# A minibinder against a Thermococcus DUF6884 protein

The starting design was a 67-residue minibinder that laid its first and third helices against a DUF6884 domain-containing protein from Thermococcus.

Target: MKKIAIATACGAKKEKFPQPAWRLYKSSRIRHLYKKSRELGYPFYILSARYGLVPAERVLEPYDEILTPSKIQELIPIVSKTLKKFDVVVYYKGGARREYLELMSIASRIANTRLVTFGYANMGDIGKLESIIELVKKNYL

Starting binder: DPLFSPQDDLEFALLAMLERAMGEFERNPSLKGDMIRKIRSLQREFPDSEAFMQDLEELLEFVEEQQ

The predicted pose of the binder on its target:
Amino acid sequence: MKKIAIATACGAKKEKFPQPAWRLYKSSRIRHLYKKSRELGYPFYILSARYGLVPAERVLEPYDEILTPSKIQELIPIVSKTLKKFDVVVYYKGGARREYLELMSIASRIANTRLVTFGYANMGDIGKLESIIELVKKNYL
Amino acid sequence: DPLFSPQDDLEFALLAMLERAMGEFERNPSLKGDMIRKIRSLQREFPDSEAFMQDLEELLEFVEEQQ
Repeated sequence: MKKIAIATACGAKKEKFPQPAWRLYKSSRIRHLYKKSRELGYPFYILSARYGLVPAERVLEPYDEILTPSKIQELIPIVSKTLKKFDVVVYYKGGARREYLELMSIASRIANTRLVTFGYANMGDIGKLESIIELVKKNYL
Repeated sequence: DPLFSPQDDLEFALLAMLERAMGEFERNPSLKGDMIRKIRSLQREFPDSEAFMQDLEELLEFVEEQQ
């Protein structure tokens, strides 16, 4: 059976207290993707500039770190190690700066994990998650 | 789920609609002004939803960065 995870990048604004990653960010896109991932039965990960690629349920402390080039280099092996657990990661790229997609792209190549991206003009909007998953399951993606 | 309300479903539907418009904008940058006006109108309509407001700010940044 193909091991599929769903992921997206963190948000800029955070709540003030430690809490699960999916609630930490003031972001409807993150909360919706988490809800859909649970409904579809797939693990959901959030790419954090401080913690790397973390499961949505992990309690995180709020932070202000920015994803700089040096931070990308630091996080590549950490993110790659997490990605190796999966055959395919379906990554929603909307709402985040390009640096997050760069990090995911590099780390997935190193991990030998297939990265399927969508968002905006690329394979449709945030509401296409379920159809993207079905194409991945059927090996069309 | 008490963390997911009907308001969240509306906000998600609006986000998905705006994202479809973003695809059109990426193919036709002359729509930039129309996109900005639409996003700002939604910000005025939903002033109390901090999460949705932040989603809309993310879209504005994307639109303003495109040339």

The binder's N-terminal loop rested on target Trp22, and helix 1 ran from target Lys35 across to Tyr120. Helix 3 followed the target from Lys26 to Arg29 before also reaching Tyr120. All structures and effects on binding were computed rather than measured. Each design was compared with the best so far, called the parent sequence.

## Helix 3 and the target's loops

With E61D, the binder was predicted to bind as before. Neither glutamate nor the shorter aspartate held a steady target contact from this helix 3 position, and the parent sequence stayed.

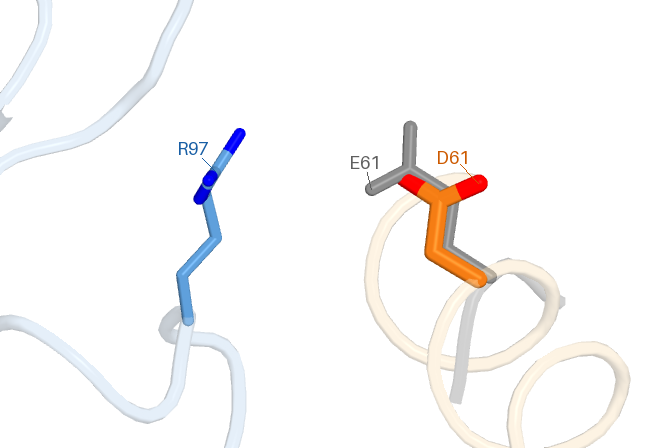
E61D near target Arg97, with the old side chain gray, the new one orange and the target blue. In every panel, a dashed line is a polar contact in that particular model; the text counts only contacts that most of the models share.

A51Y seemed inconsequential for modelled binding and was not kept. Binder Ala51 had lain against target Lys26 and Ser27; tyrosine also reached Ser28 and hydrogen-bonded to Glu15 and Arg31. The binder's N-terminal loop lost contacts, which may have offset those gains.

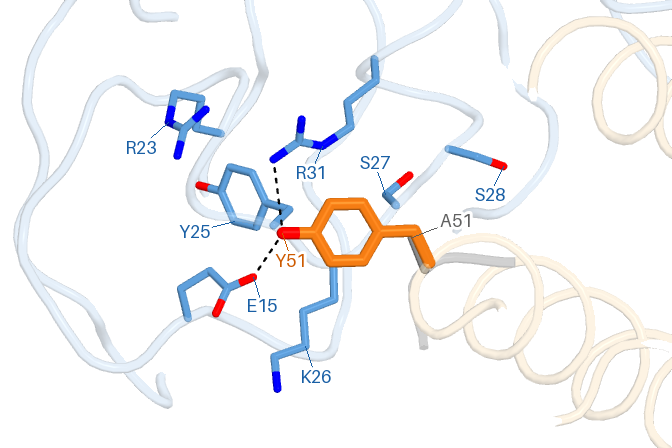
A51Y with target Glu15, Lys26, Ser27, Ser28 and Arg31.

## The middle of helix 1

The short version for A16D: far better predicted binding, and a new parent sequence. Alanine had only grazed target Asp125 and Ile126, whereas aspartate sat against Asp125, a like-charge pairing that hardly explained the gain. Binder Phe12, however, traded target Ile126 for Ser28, Arg31 and Lys35, so the benefit may have come from reseating helix 1.

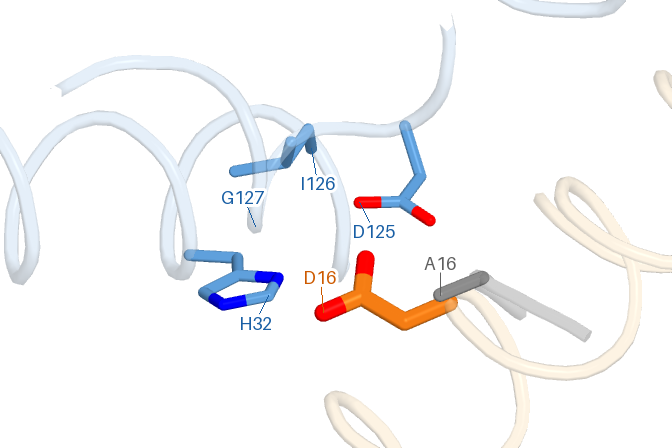
A16D with target His32, Asp125, Ile126 and Gly127.

Following F12L, predicted binding was greatly reduced. The binder's phenyl ring had spanned target Ser28, Arg31, His32 and Lys35, and with leucine the binder could not be placed reliably. That helical surface probably needed a broad, flat side chain.

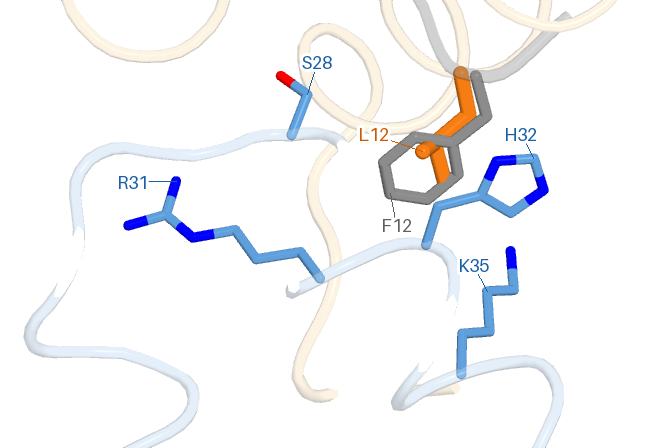
F12L with target Ser28, Arg31, His32 and Lys35.

Against this target, D16Y+E50P was computed to be strongly unfavorable. It removed binder Asp16 and the salt bridge from binder Glu50 to target Lys26, while putting proline in helix 3. No trustworthy pose emerged, and neither mutation could be blamed alone.

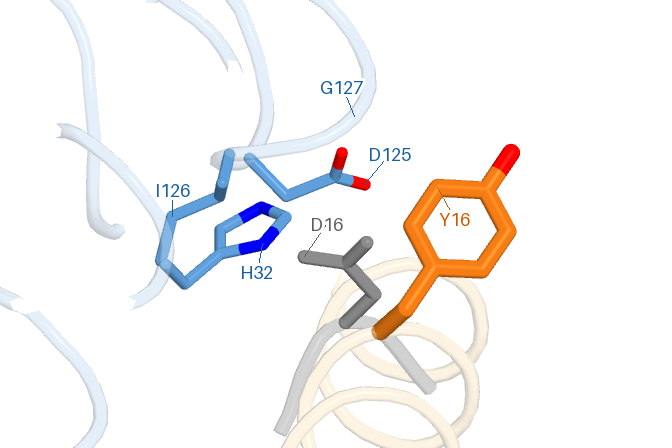
D16Y with target His32, Asp125, Ile126 and Gly127.

## Along the target helix from Ser28 to Arg38

Relative to the parent sequence, D1W was expected to bind worse. The binder's terminal aspartate had formed a salt bridge with target Arg38. Tryptophan found no lasting partner, and binder Leu3 lost its contact with that arginine too.

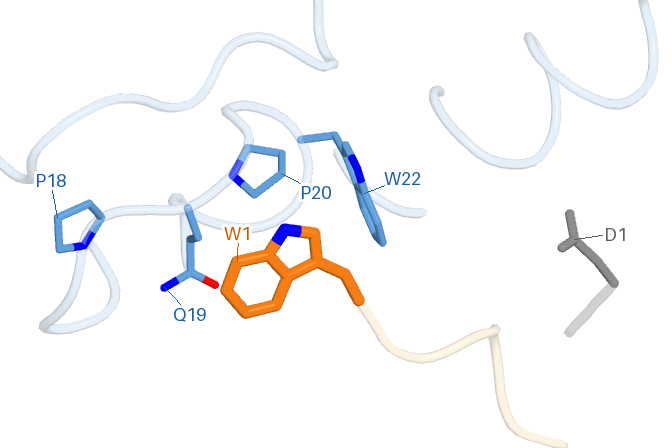
D1W near target Pro20 and Trp22, with the old binder laid onto the new pose.

Carrying D55K, the binder was predicted to bind far less readily. Binder Asp55 had hydrogen-bonded to the backbone of target Ser28 and Arg29, where exposed amides at the start of a helix would suit a carboxylate. Lysine could not accept those bonds; it reached target Tyr92 instead, and the pose shifted.

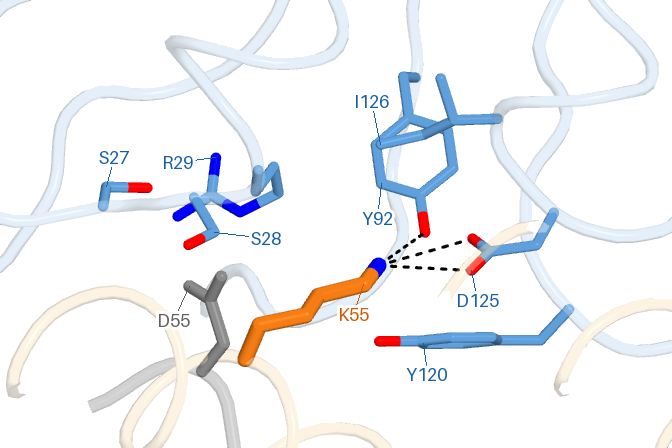
D55K with target Ser28, Arg29 and Tyr92.

In the parent sequence, F4S appeared unfavorable to modelled binding. From the N-terminal loop, binder Phe4 had nestled among target Trp22, Arg31 and Lys35. Serine offered a hydrogen bond to Lys35, apparently a poor exchange for aromatic packing.

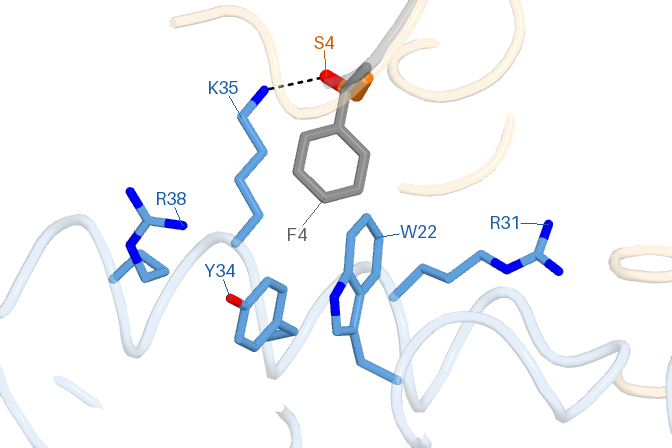
F4S with target Trp22, Arg31 and Lys35.

## Packing around target Tyr120 and His32

For F52H+F62W, the prediction was much weaker binding. On helix 3, position 52 still only brushed target Ser28, and position 62 still leaned on target Tyr120. Binder Asp8 and Glu11 even gained salt bridges to target Arg31, so the contacts neither explained the loss nor singled out a mutation.

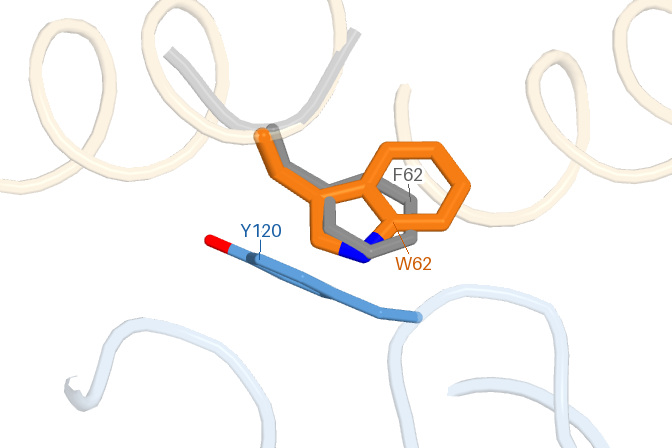
F62W with target Tyr120.

After F12M, computed binding fell sharply. Methionine kept the packing against target Arg31, His32 and Lys35 but lost Ser28. Taken with the leucine result, this suggested that hydrophobicity alone could not replace the ring.

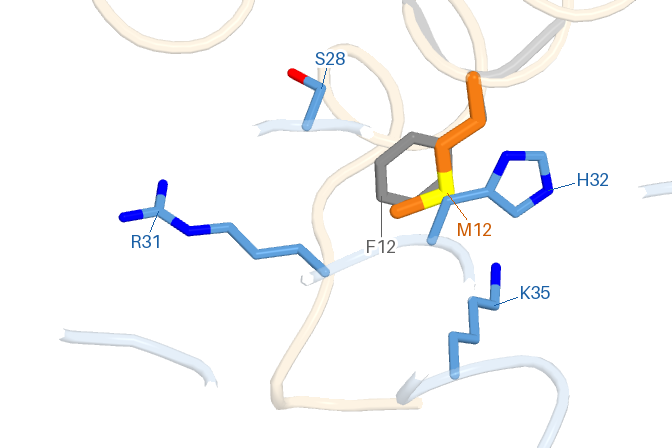
F12M with target Ser28, Arg31, His32 and Lys35.

L59Y was modelled as unfavorable for this target. Both side chains met target Tyr120 from helix 3, and helix 1 gained polar contacts, leaving no clear cause. Tyrosine may simply have been too bulky or rigid there.

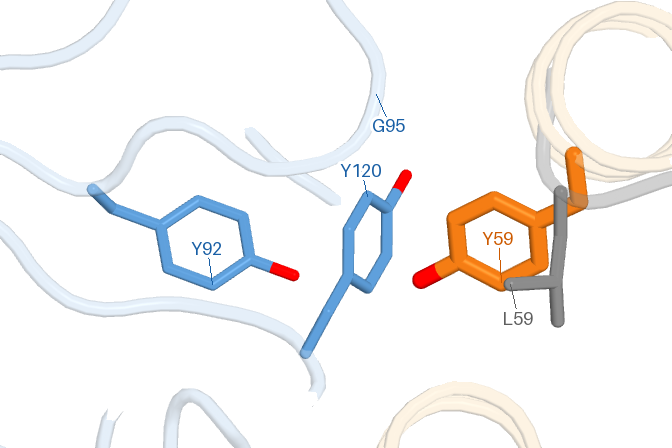
L59Y with target Tyr92, Gly95 and Tyr120.

## The target loops around Gly95 and Asp125

Compared with the parent sequence, R20E+L59M was predicted to bind better, and both mutations were carried forward. Binder position 20 exchanged a salt bridge with target Asp125 for a like-charge approach. Binder Met59 kept the packing against target Tyr120 and added a backbone hydrogen bond to it, while binder Met22 regained contact with that residue. The fit around Tyr120 offered a plausible explanation, but neither mutation was tested alone.

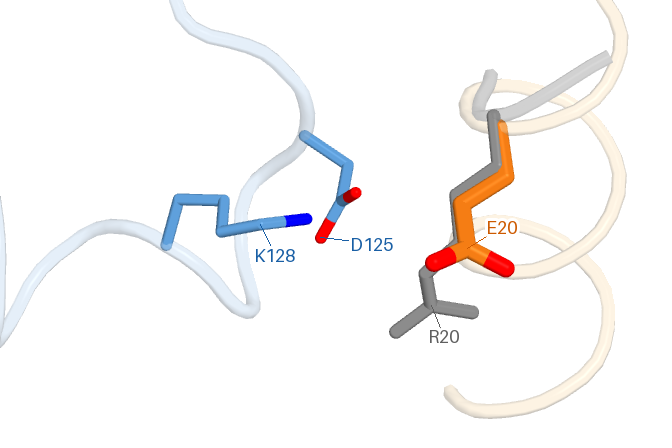
R20E with target Asp125 and Lys128.

Given E61R, the binder was expected to bind more readily, and this design became the parent sequence. Glutamate had lacked a stable partner, whereas arginine hydrogen-bonded to the backbone of target Gly95, despite the nearby positive charge of target Arg97. A long hydrogen-bond donor probably supplied what neither acid could.

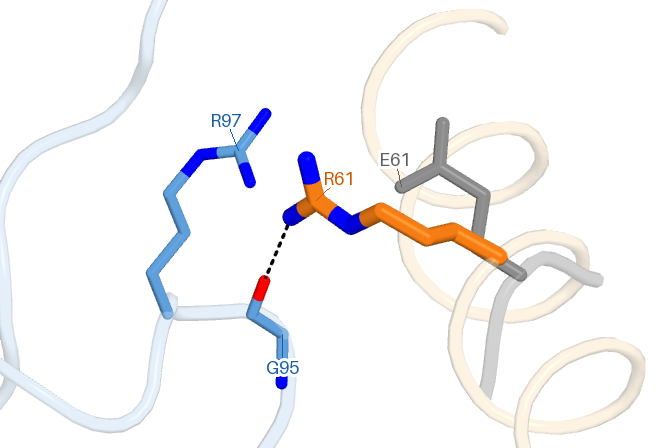
E61R with target Gly95 and Arg97.

M22L seemed to make little difference to predicted binding, and methionine stayed. Either side chain rested against target Tyr120 from helix 1, suggesting some freedom in the shape of this hydrophobic contact.

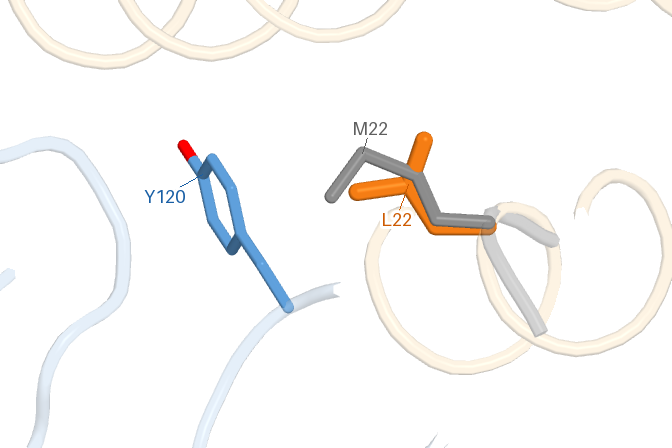
M22L with target Tyr120.

## Charges facing target Arg29 and Asp125

In brief, E11D+E58R gave far worse predicted binding, with no dependable pose. Binder Glu11 had only skimmed target Ser28, while binder Glu58 had paired with target Arg29 and touched Gly95. Setting one arginine against another was a likely cause, although the two mutations were not separated.

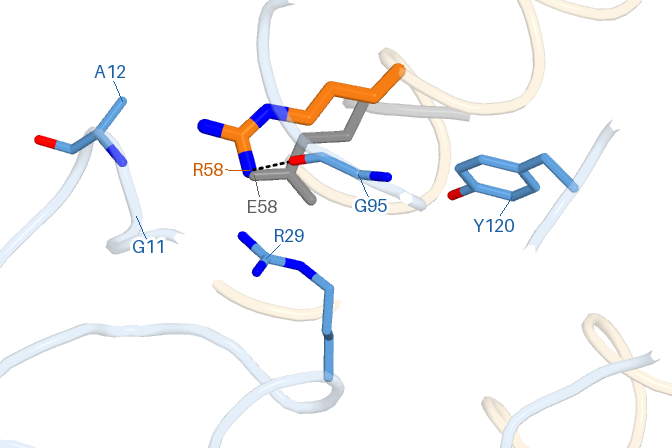
E58R with target Arg29, Gly95 and Tyr120.

Following D55R, modelled binding dropped steeply. Arginine still lay against target Ser28 and Arg29 and found a hydrogen bond to Tyr92, but the aspartate's bonds to the target backbone were gone. As with lysine, the binder had probably lost a helix cap and brought positive charge to an already basic site.

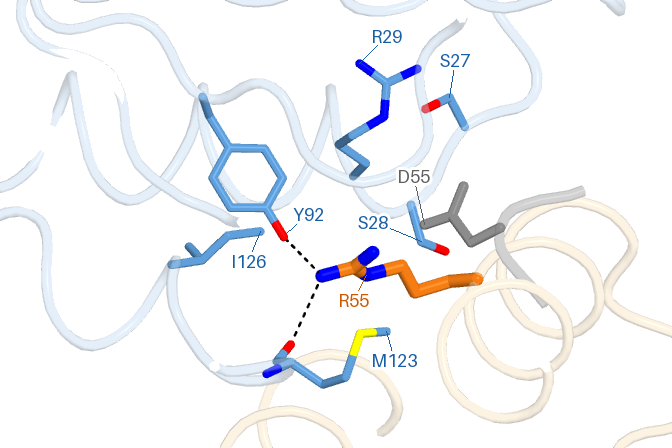
D55R with target Ser28, Arg29 and Tyr92.

E20K had essentially no computed effect on binding and was not retained. Binder Glu20 had by now formed a salt bridge with target Lys128, and lysine paired with target Asp125 instead. Having a partner for either charge may have made this position tolerant.

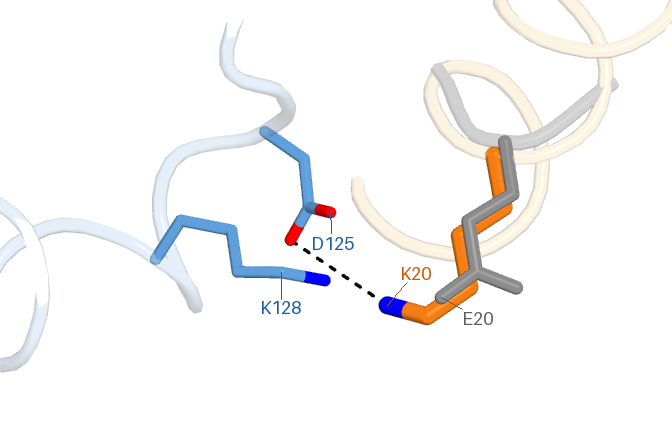
E20K with target Asp125 and Lys128.

Relative to the parent sequence, D16K was predicted to bind far worse. Lysine still touched target Asp125 but made no salt bridge, and it lacked the hydrogen bond that binder Asp16 made to the backbone of target Gly127 in this parent. Binder Phe12 also left target Ser28, Arg31 and Lys35 for Ile126, reversing the change seen with A16D. This supported the idea that aspartate helped seat helix 1.

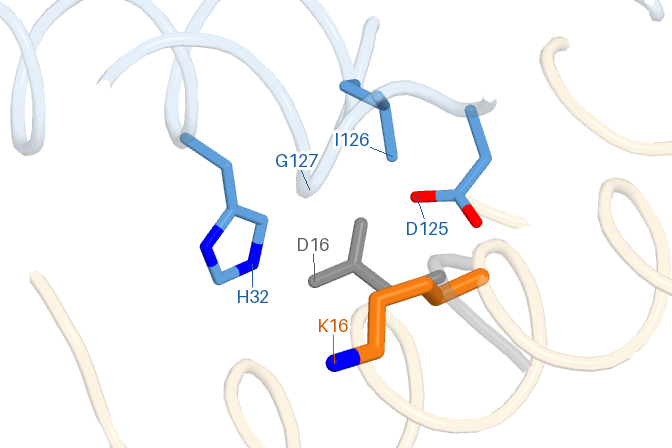
D16K with target His32, Asp125, Ile126 and Gly127.

With L15E, the binder was expected to bind much as before, so leucine stayed. Binder Leu15 had packed against target Ser28, whereas glutamate made only glancing contact with Ser28 and Arg29. New contacts elsewhere, including a salt bridge from binder Asp8 to target Arg31, may have compensated.

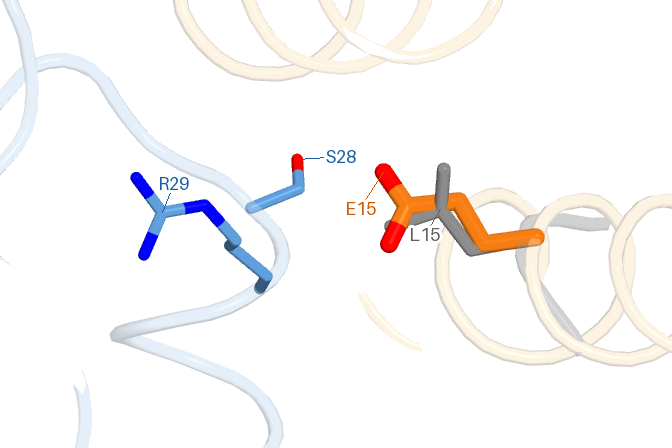
L15E with target Ser28 and Arg29.

## The whole interface

The best design carried A16D+R20E+L59M+E61R. It was predicted to bind far better than the start, with a confidently modelled interface.

Final binder: DPLFSPQDDLEFALLDMLEEAMGEFERNPSLKGDMIRKIRSLQREFPDSEAFMQDLEEMLRFVEEQQ

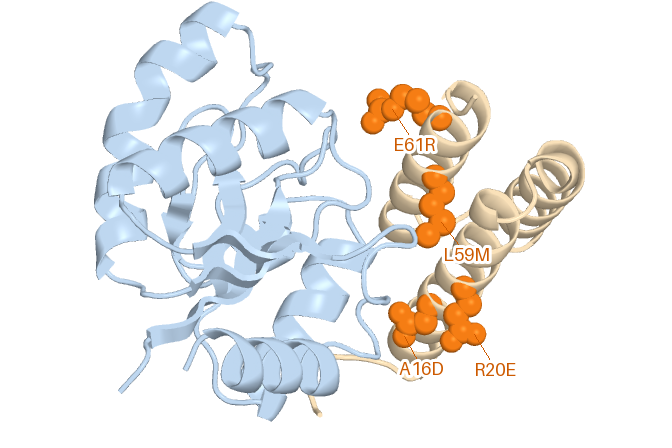
The final complex, with the target pale blue, the binder pale orange and side chains that differ from the start as orange spheres.

The predictions favored aromatic rings at binder positions 4 and 12, against the target helix bearing Arg31 and Lys35. They also favored aspartates at binder positions 16 and 55, placed to accept hydrogen bonds from the target backbone, and arginine at 61 to reach target Gly95. Binder Met22, Met59 and Phe62 gave target Tyr120 a hydrophobic surround, with leucine tolerated at 22. Binder Asp1 was preferable to tryptophan, and the acids at 50 and 58, facing target Lys26 and Arg29, looked worth keeping, though they were changed only in double mutations.

The changes to avoid, by these predictions, were serine at binder position 4, aliphatic residues at 12, positive charge at 16 or 55, and tyrosine at 59. Positions 15, 20 and 51 tolerated the substitutions tried. Near target Asp125, the modelled binding appeared to depend more on backbone hydrogen bonding and the seating of binder Phe12 than on pairing opposite charges.